# Fitting a nanobody to a DUF2787 protein

A tryptophan lies on one strand of the target, a DUF2787 domain-containing protein from Gammaproteobacteria, with tyrosines, a histidine and charged side chains nearby. Our binder, a 126-residue nanobody, is modelled against this patch. Every verdict on binding comes from a prediction of the interface, and the structures too are computed rather than measured.

Target sequence: MVMIEQHYGELSIDDALHSSLEALLNKYNISDNAERLVLNCRQMSYYRHRQGLHPIEVQLKRESTSSPWLVVFFASFSYPDDNSTTVEPELYFHLANRWCYQPDVGSTDLSHPEVQELLSVWMKAFARHLSRNVFDDVQLTMVGTFN

Starting nanobody: QVQLQESGGGLVMTGGSLRLSCAVSGRTYSIEFVAWFRQAPGKEREFVSGMLLIGGNTYSADSVKDRFTISRDKTKNTVYLQMNSLKPEDTAVYYCAAALEFYPSEYSEPSDYDYWGQGTQVTVSS

Modelled complex:
């Protein structure tokens, strides 16, 4: 049974998003020694036609095989302009270490009220998209293991 | 499970240039920050320049920020340090280091880095 930590000091993962992420990860056979995971949620039309939801990435880690998974970051990506051939980060929320990245601003403290409101709105949108099953390519990848 | 390999060091005259390379291999997906440190004989290891891999923001020590530029090639998983206008006081062993976690206000301490290369010698002669 996959358990994801919901509370990160004064920050918390939105209730609907937390429930949806736990349910989603429980659909996978996760290796007993997995230490770090990446979840990618995509609408492939965004890559083919520049239309649709921007791709999302979630990274998770755990301190031990018996610990709950901690969200390291939530990120979304977009093409920076019409001529770009690859997507680049557009929003990056590092929950574990309390910082946020945006292209025009750079890195900022996640504790700022404006950034917390942005994260809240972003999490609610992501939860809504998961509940409506709008992503057509959802992949969980093991990217680290315990030695 | 991350390996760092520096290259590009050597002997150069005052005013010259060198480009150091740090090839990053292994389980690179979890690395958030890559930095160069240097250590001159009898001195402690000091921060030179670093890069946040998400977004590419760079950070440099005041003593080098007008002369050294950090960059990367995403396709080769390689981070570079372009060193221009070299001075004898730049003589040191240069180390590449990688941190699994980035902290916006705390990146200059060697103890915050999880992986280290073996170092490459840079010698600037007058």
């Amino acid at each position: 049974m996959v358990m994801i930590e919901q509370h990160y000091g004064e920050l918390s993962i939105d209730d609907a998003l937390h429930s949806s992420l736990e349910a989603l990860l429980n659909k996978y056979n996760i290796s007993d020694n997995a230490e770090r995971l990446v979840l990618n949620c995509r609408q492939m039309s965004y890559y083919r036609h520049r239309q649709g939801l921007h791709p999302i990435e979630v990274q998770l880690k755990r301190e031990s095989t018996s610990s709950p998974w901690l969200v390291v970051f939530f990120a979304s990506f977009s093409y920076p302009d019409d001529n770009s051939t690859t997507v680049e980060p557009e929003l990056y929320f590092h929950l574990a270490n309390r910082w946020c990245y945006q292209p025009d601003v750079g890195s900022t403290d996640l504790s700022h009220p404006e950034v917390q409101e942005l994260l809240s709105v972003w999490m609610k949108a992501f939860a809504r998209h998961l509940s409506r099953n709008v992503f057509d390519d959802v992949q969980l990848t093991m990217v680290g293991t315990f030695n | 499970q991350v390996q760092l390999q520096e290259s590009g060091g050597g002997l150069v005259m005052t005013g010259g240039s060198l480009r150091l390379s740090c090839a990053v291999s292994g389980r690179t997906y979890s690395i958030e920050f890559v930095a160069w440190f240097r250590q001159a004989p009898g001195k402690e290891r000091e921060f030179v320049s670093g890069m946040l891999l998400i977004g590419g923001n760079t950070y440099s020590a005041d003593s080098v920020k007008d002369r050294f530029t950090i960059s990367r090639d995403k396709t080769k998983n390689t981070v570079y340090l372009q060193m221009n206008s070299l001075k004898p006081e730049d003589t040191a062993v240069y180390y590449c280091a990688a941190a699994l976690e980035f902290y916006p206000s705390e990146y200059s301490e060697p103890s915050d880095y999880d992986y280290w290369g073996q170092g490459t010698q840079v010698t600037v002669s007058s």

Numbering is sequential along each chain, with no antibody scheme applied. The tryptophan is the target's Trp99, and at the start the binder's Leu52, Ile54, Phe102 and Pro104 all rest against it. Each trial mutates the best design so far, called the parent, and is compared with it.

## Trial 1: R27K + L52M

R27K + L52M underperforms in silico. In the parent, Arg27 in CDR1 only grazes the target's Val143 and Gly144, while Leu52 in CDR2 lies against its Trp99. The variant has no reliable pose, and this trial alone cannot divide the blame.

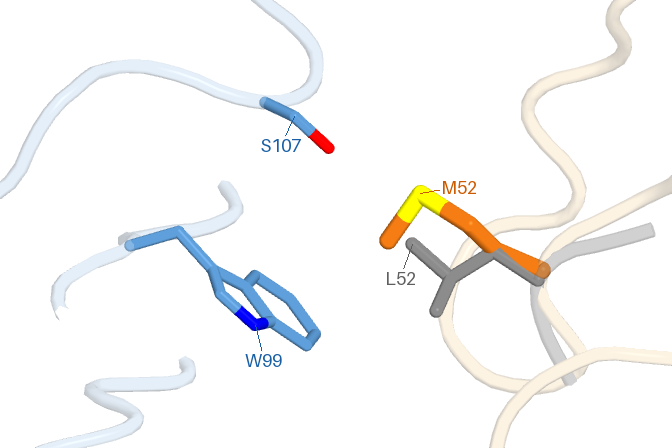
L52M beside the target's Trp99 and Ser107, with the old side chain gray, the new one orange and target residues blue. Dashes in these pictures mark polar contacts in a single prediction; the discussion ignores those that don't recur across predictions.

## Trial 2: Y29W + G55S + N57F

Y29W + G55S + N57F leaves predicted binding about level. In CDR1, Tyr29 packs on the target's Val38 and Val143 and hydrogen-bonds to its Glu57, whereas tryptophan leans on its Arg36 and Gly144. In CDR2, Ser55 and Phe57 both settle against target Tyr101, but binder Ile54 leaves target Pro89 and Trp99. Gains and losses may cancel, and the parent stays.

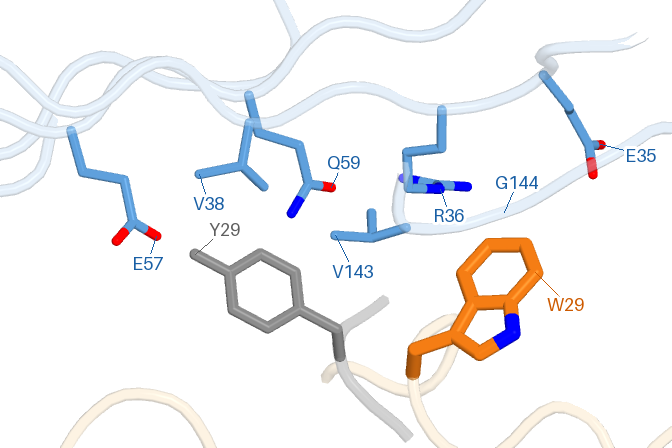
Y29W among the target's Arg36, Val38, Glu57, Val143 and Gly144.

## Trial 3: E32S

The predicted effect of E32S is negative. Glu32 in CDR1 hydrogen-bonds to the target's His94, and with serine there the model finds no convincing pose. Serine can form hydrogen bonds too, but it probably lacks the reach or the charge needed here.

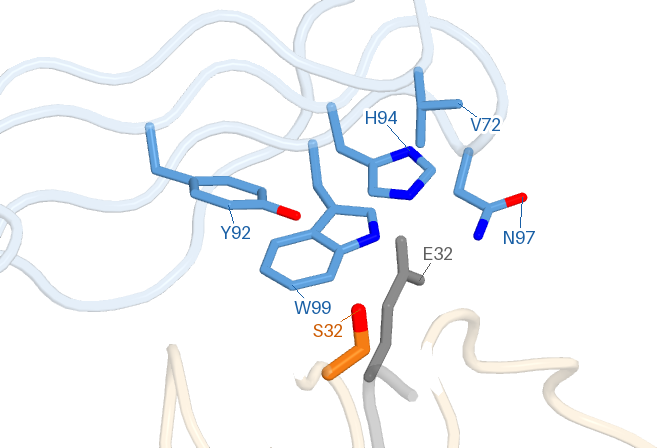
E32S with the target's Tyr92, His94 and Trp99.

## Trial 4: L52M

L52M on its own gives a poorer predicted binder. Leucine packs on target Trp99, while the methionine variant cannot be placed with confidence. This mutation could therefore account for trial 1, and it suggests that hydrophobicity alone does not guarantee a fit beside the indole ring.

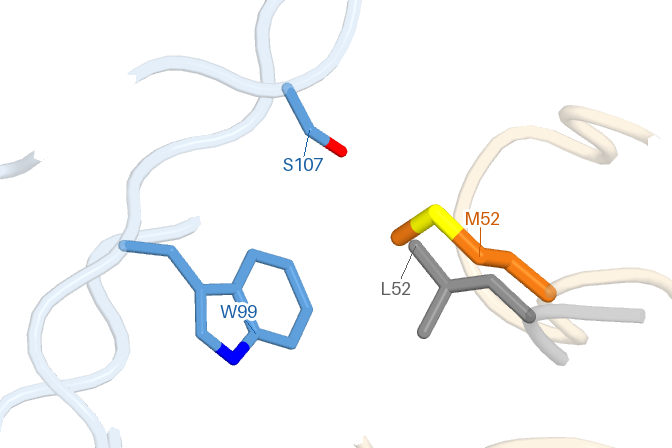
L52M near the target's Trp99 and Ser107.

## Trial 5: Y103H

Y103H outperforms the parent in silico and replaces it. Tyr103 in CDR3 packs against Asn97, in a target loop. Histidine keeps that contact and adds a hydrogen bond, so a smaller polar ring may suit the asparagine's amide better.

Elsewhere, binder Glu32 gains a hydrogen bond to target Tyr92, and binder Glu101 a salt bridge to target Arg36. The binder's Tyr29 and Ser30 lose contacts, apparently at a tolerable cost.

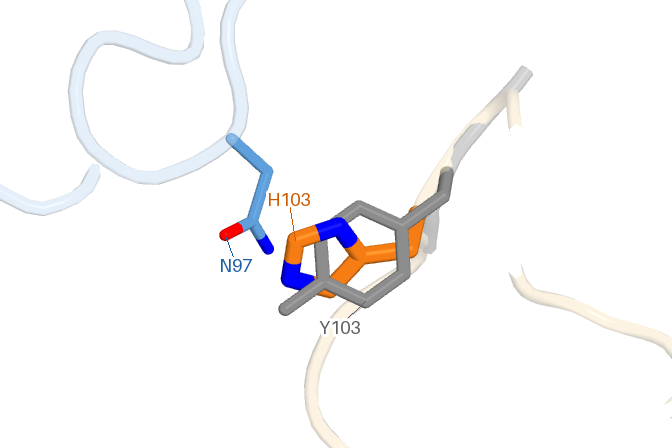
Y103H beside the target's Asn97.

## Trial 6: E32D + P104Y

E32D + P104Y has a strongly negative predicted effect. The parent's Glu32 hydrogen-bonds to target Tyr92 and His94, and its Pro104, in CDR3, sits on target Trp99. No dependable pose remains. Aspartate keeps the charge but may fall one carbon short, while tyrosine in place of a rigid proline could reshape the loop.

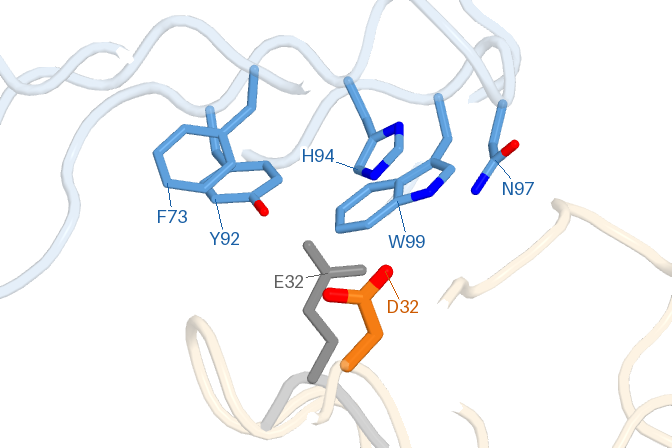
E32D with the target's Tyr92 and His94.

## Trial 7: L52Q

L52Q is a better predicted binder and becomes the parent. Glutamine packs on target Trp99 just as leucine does. Its amide offers hydrogen bonding that leucine and methionine largely lack, but no new bond appears here, so the contacts leave the gain unexplained.

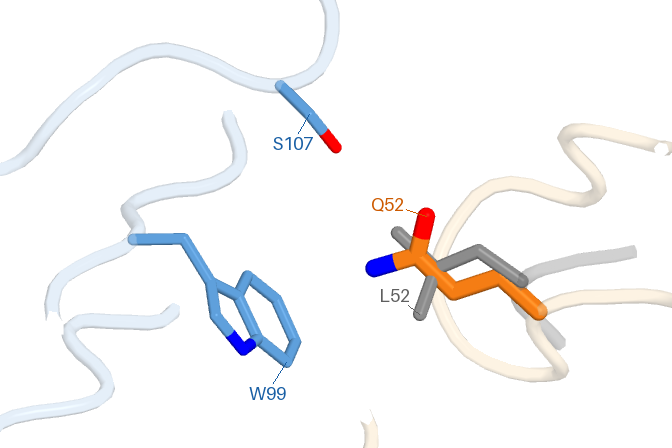
L52Q next to the target's Trp99 and Ser107.

## Trial 8: E32V + I54D + F102Y

E32V + I54D + F102Y underperforms badly in silico, with no trustworthy pose. Valine cannot make Glu32's hydrogen bonds. Aspartate puts a charge where Ile54, in CDR2, nestles among the target's Pro89, Tyr92, Trp99 and Tyr101. Tyrosine adds a hydroxyl to Phe102, the CDR3 ring lying on that same tryptophan. Any of the three could be responsible.

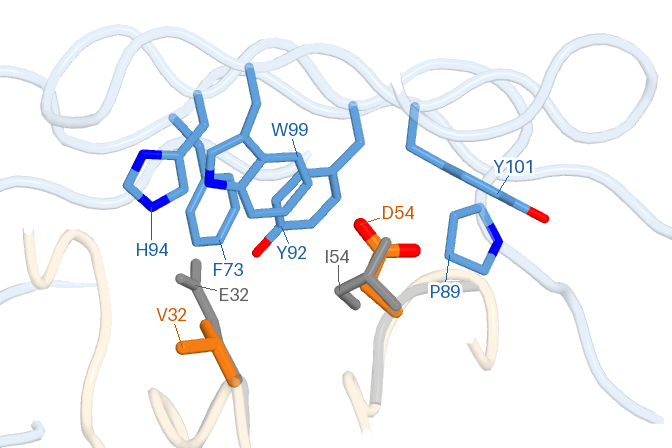
I54D and E32V, laid onto the parent's pose, with the target's Pro89, Tyr92, His94, Trp99 and Tyr101.

## Trial 9: F102G

F102G makes a far poorer predicted binder. Glycine preserves the backbone hydrogen bonds from this position to target Asn97 and Trp99, but the ring's packing on Trp99 is gone. Binder Ile54 also loses touch with the tryptophan, and binder His103 moves onto it without making up the loss. Backbone bonding alone seems insufficient, and glycine may also loosen CDR3.

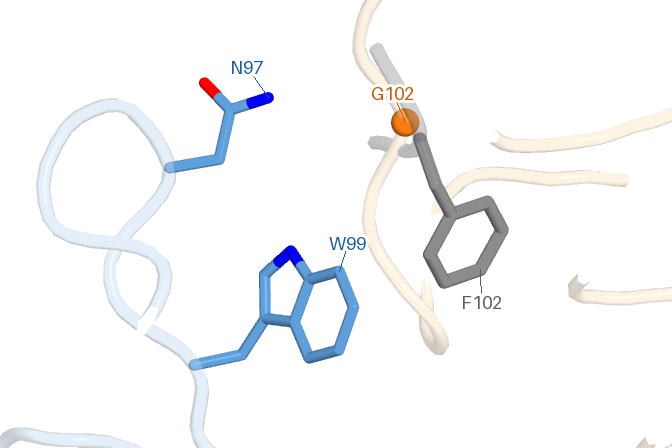
F102G with the target's Asn97 and Trp99.

## Trial 10: E101Y

For E101Y, the predicted effect is sharply negative. Glu101 in CDR3 forms salt bridges with the target's Arg36 and Lys61, packs on its Lys61 and Val72, and hydrogen-bonds to its Asn97. The tyrosine variant has no credible pose. A bulky neutral ring is probably a poor substitute for a carboxylate between two positive charges.

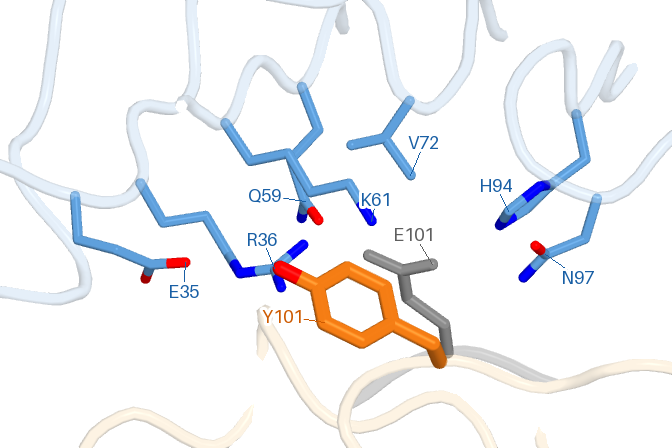
E101Y, laid onto the parent's pose, among the target's Arg36, Lys61, Val72 and Asn97.

## Trial 11: E32R + G55E

E32R + G55E underperforms the parent by a wide margin in silico. The nanobody adopts a different pose, and Glu32's bonds to target Tyr92 and His94 are gone. Arg32 instead pairs with target Glu90. Glu55, replacing a glycine that hardly touched the target, hydrogen-bonds to its Tyr46 and His54. Plausible new contacts evidently need not compensate for the original arrangement.

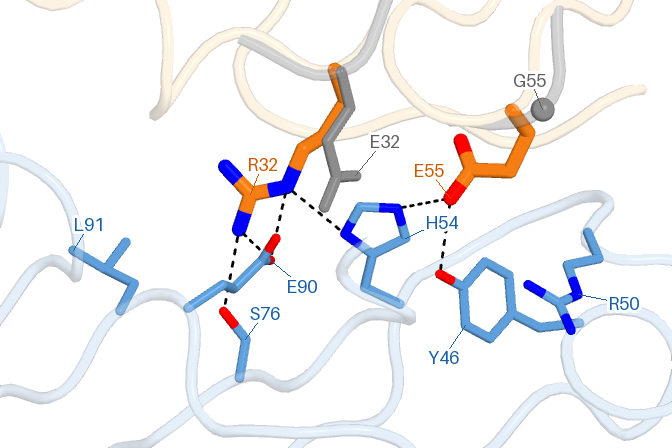
E32R and G55E, with the old binder laid onto the new pose, near the target's Tyr46, Arg50, His54 and Glu90.

## Trial 12: R27S + H103N

The predicted effect of R27S + H103N is positive, and both mutations carry forward. Serine gives up Arg27's hydrogen bond to the backbone of target Met142. Asn103 still packs on target Asn97 but lacks histidine's hydrogen bond, while binder Glu32 gains packing on target Tyr92. The contacts do not readily explain the improvement, though neither lost bond appears essential.

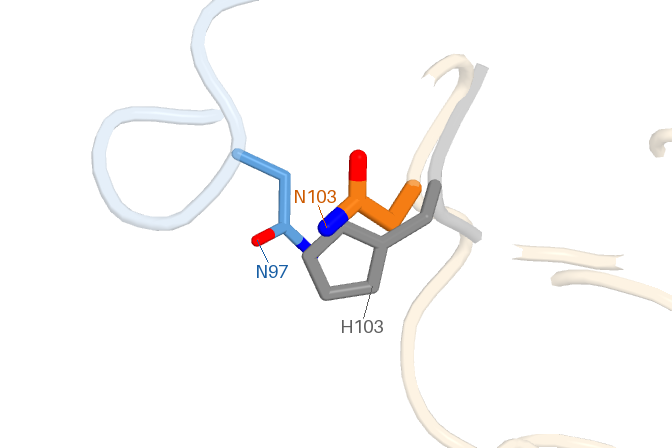
H103N beside the target's Asn97.

## Trial 13: S30L + I54V + N57D

S30L + I54V + N57D yields a better predicted binder, the next parent. Leu30 in CDR1 reaches target Val143, where serine had no steady contact. Val54 keeps isoleucine's packing on target Tyr92, Trp99 and Tyr101 and adds Pro89. Asp57 turns a glancing contact with target Ser107 into a hydrogen bond, as suits a carboxylate facing a hydroxyl. Binder Glu101 loses its bond to target Asn97. All three mutations look helpful, but none is tested alone.

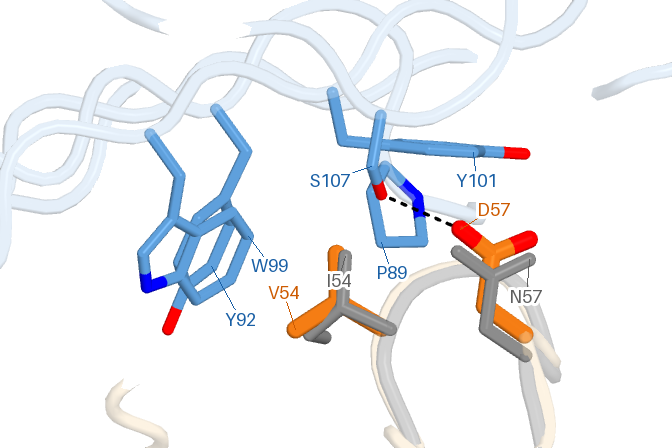
I54V and N57D with the target's Pro89, Tyr92, Trp99, Tyr101 and Ser107.

## Trial 14: Y29H + Q52L + E106K

Y29H + Q52L + E106K outperforms in silico and takes over as parent. Tyr29 was only brushing target Val143, and His29 makes no steady contact. Neither does glutamate or lysine at CDR3 position 106.

Restoring Leu52 keeps the packing on target Trp99 but removes a hydrogen bond that Gln52 has by now formed with target Ser107. That serine gains bonds from the binder's Tyr59 and, through its backbone, from the binder's Asp57. The preference at position 52 may depend on its neighbours, or the other mutations may supply the gain.

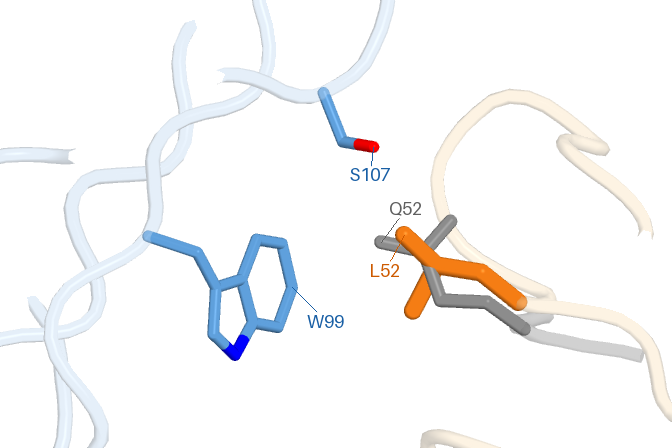
Q52L near the target's Trp99 and Ser107.

## Trial 15: E32S + D57K + L100W

With E32S + D57K + L100W, the design is a much poorer predicted binder. Ser32 loses the grip on target Tyr92 and His94, echoing trial 3. Lys57 merely skims target Ser107, where aspartate was hydrogen-bonded. In CDR3, Trp100 packs on target Arg36 and Val143, far more than leucine managed, but this apparently cannot offset the lost polar contacts.

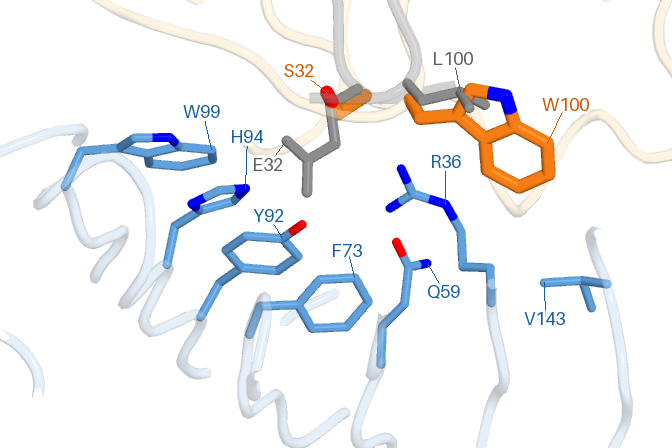
E32S and L100W with the target's Arg36, Tyr92, His94 and Val143.

## Trial 16: L100Y + F102L

L100Y + F102L has a large negative predicted effect. Tyr100 finds no lasting contact, where leucine just reached target Arg36. Leu102 keeps the backbone bond to target Trp99 but loses the packing on it and the backbone bond to Asn97. As with F102G, binder residue 54 also leaves the tryptophan. The missing phenyl ring is the likelier cause, though Tyr100 may contribute.

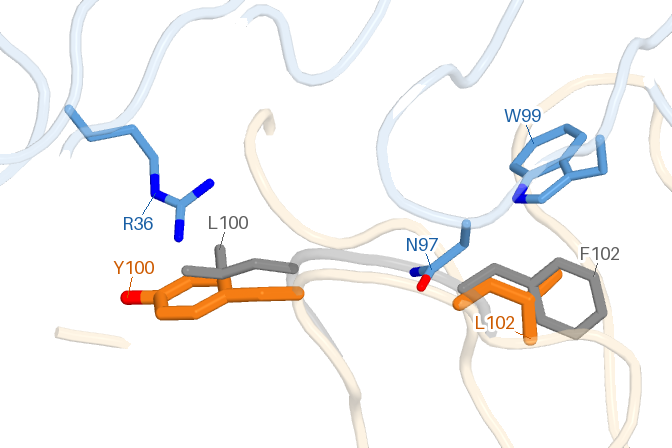
F102L and L100Y with the target's Arg36, Asn97 and Trp99.

## The final design

The best design comes from trial 14 and is a far better predicted binder than the start, with a confidently modelled interface. It carries R27S + Y29H + S30L + I54V + N57D + Y103N + E106K, and position 52 is leucine again.

Final nanobody: QVQLQESGGGLVMTGGSLRLSCAVSGSTHLIEFVAWFRQAPGKEREFVSGMLLVGGDTYSADSVKDRFTISRDKTKNTVYLQMNSLKPEDTAVYYCAAALEFNPSKYSEPSDYDYWGQGTQVTVSS

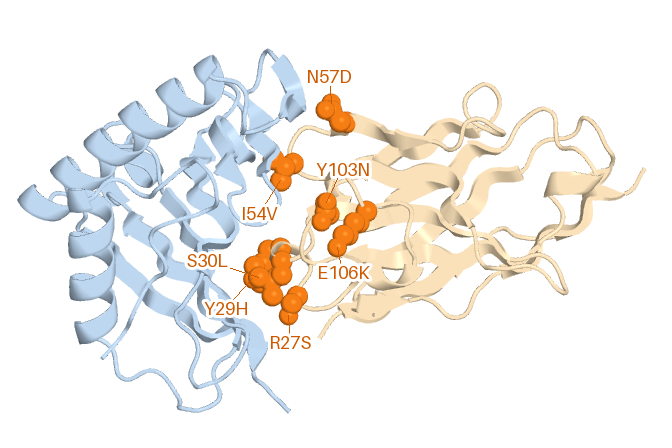
The whole final complex, with the target pale blue, the binder pale orange and side chains that differ from the start as orange spheres.

## What this target wants

The predictions favor a binder that surrounds the target's Trp99. Phe102 supplies a ring and backbone hydrogen bonds, supported by Pro104, leucine or glutamine at 52, and a branched hydrophobic residue at 54 that also meets the target's Pro89, Tyr92 and Tyr101.

They also favor two glutamates on the binder: Glu32 facing target Tyr92 and His94, and Glu101 between target Arg36 and Lys61. At the edges, the best design uses Asp57 and Tyr59 to bond with target Ser107, a compact polar residue at 103 against target Asn97, and Leu30 on target Val143. Its framework Lys74 pairs with target Glu88, although that position is never varied.

The models argue against methionine at 52, against shrinking Phe102, and against replacing either glutamate. Extra bulk at the rim does not rescue predicted binding once these central contacts are lost.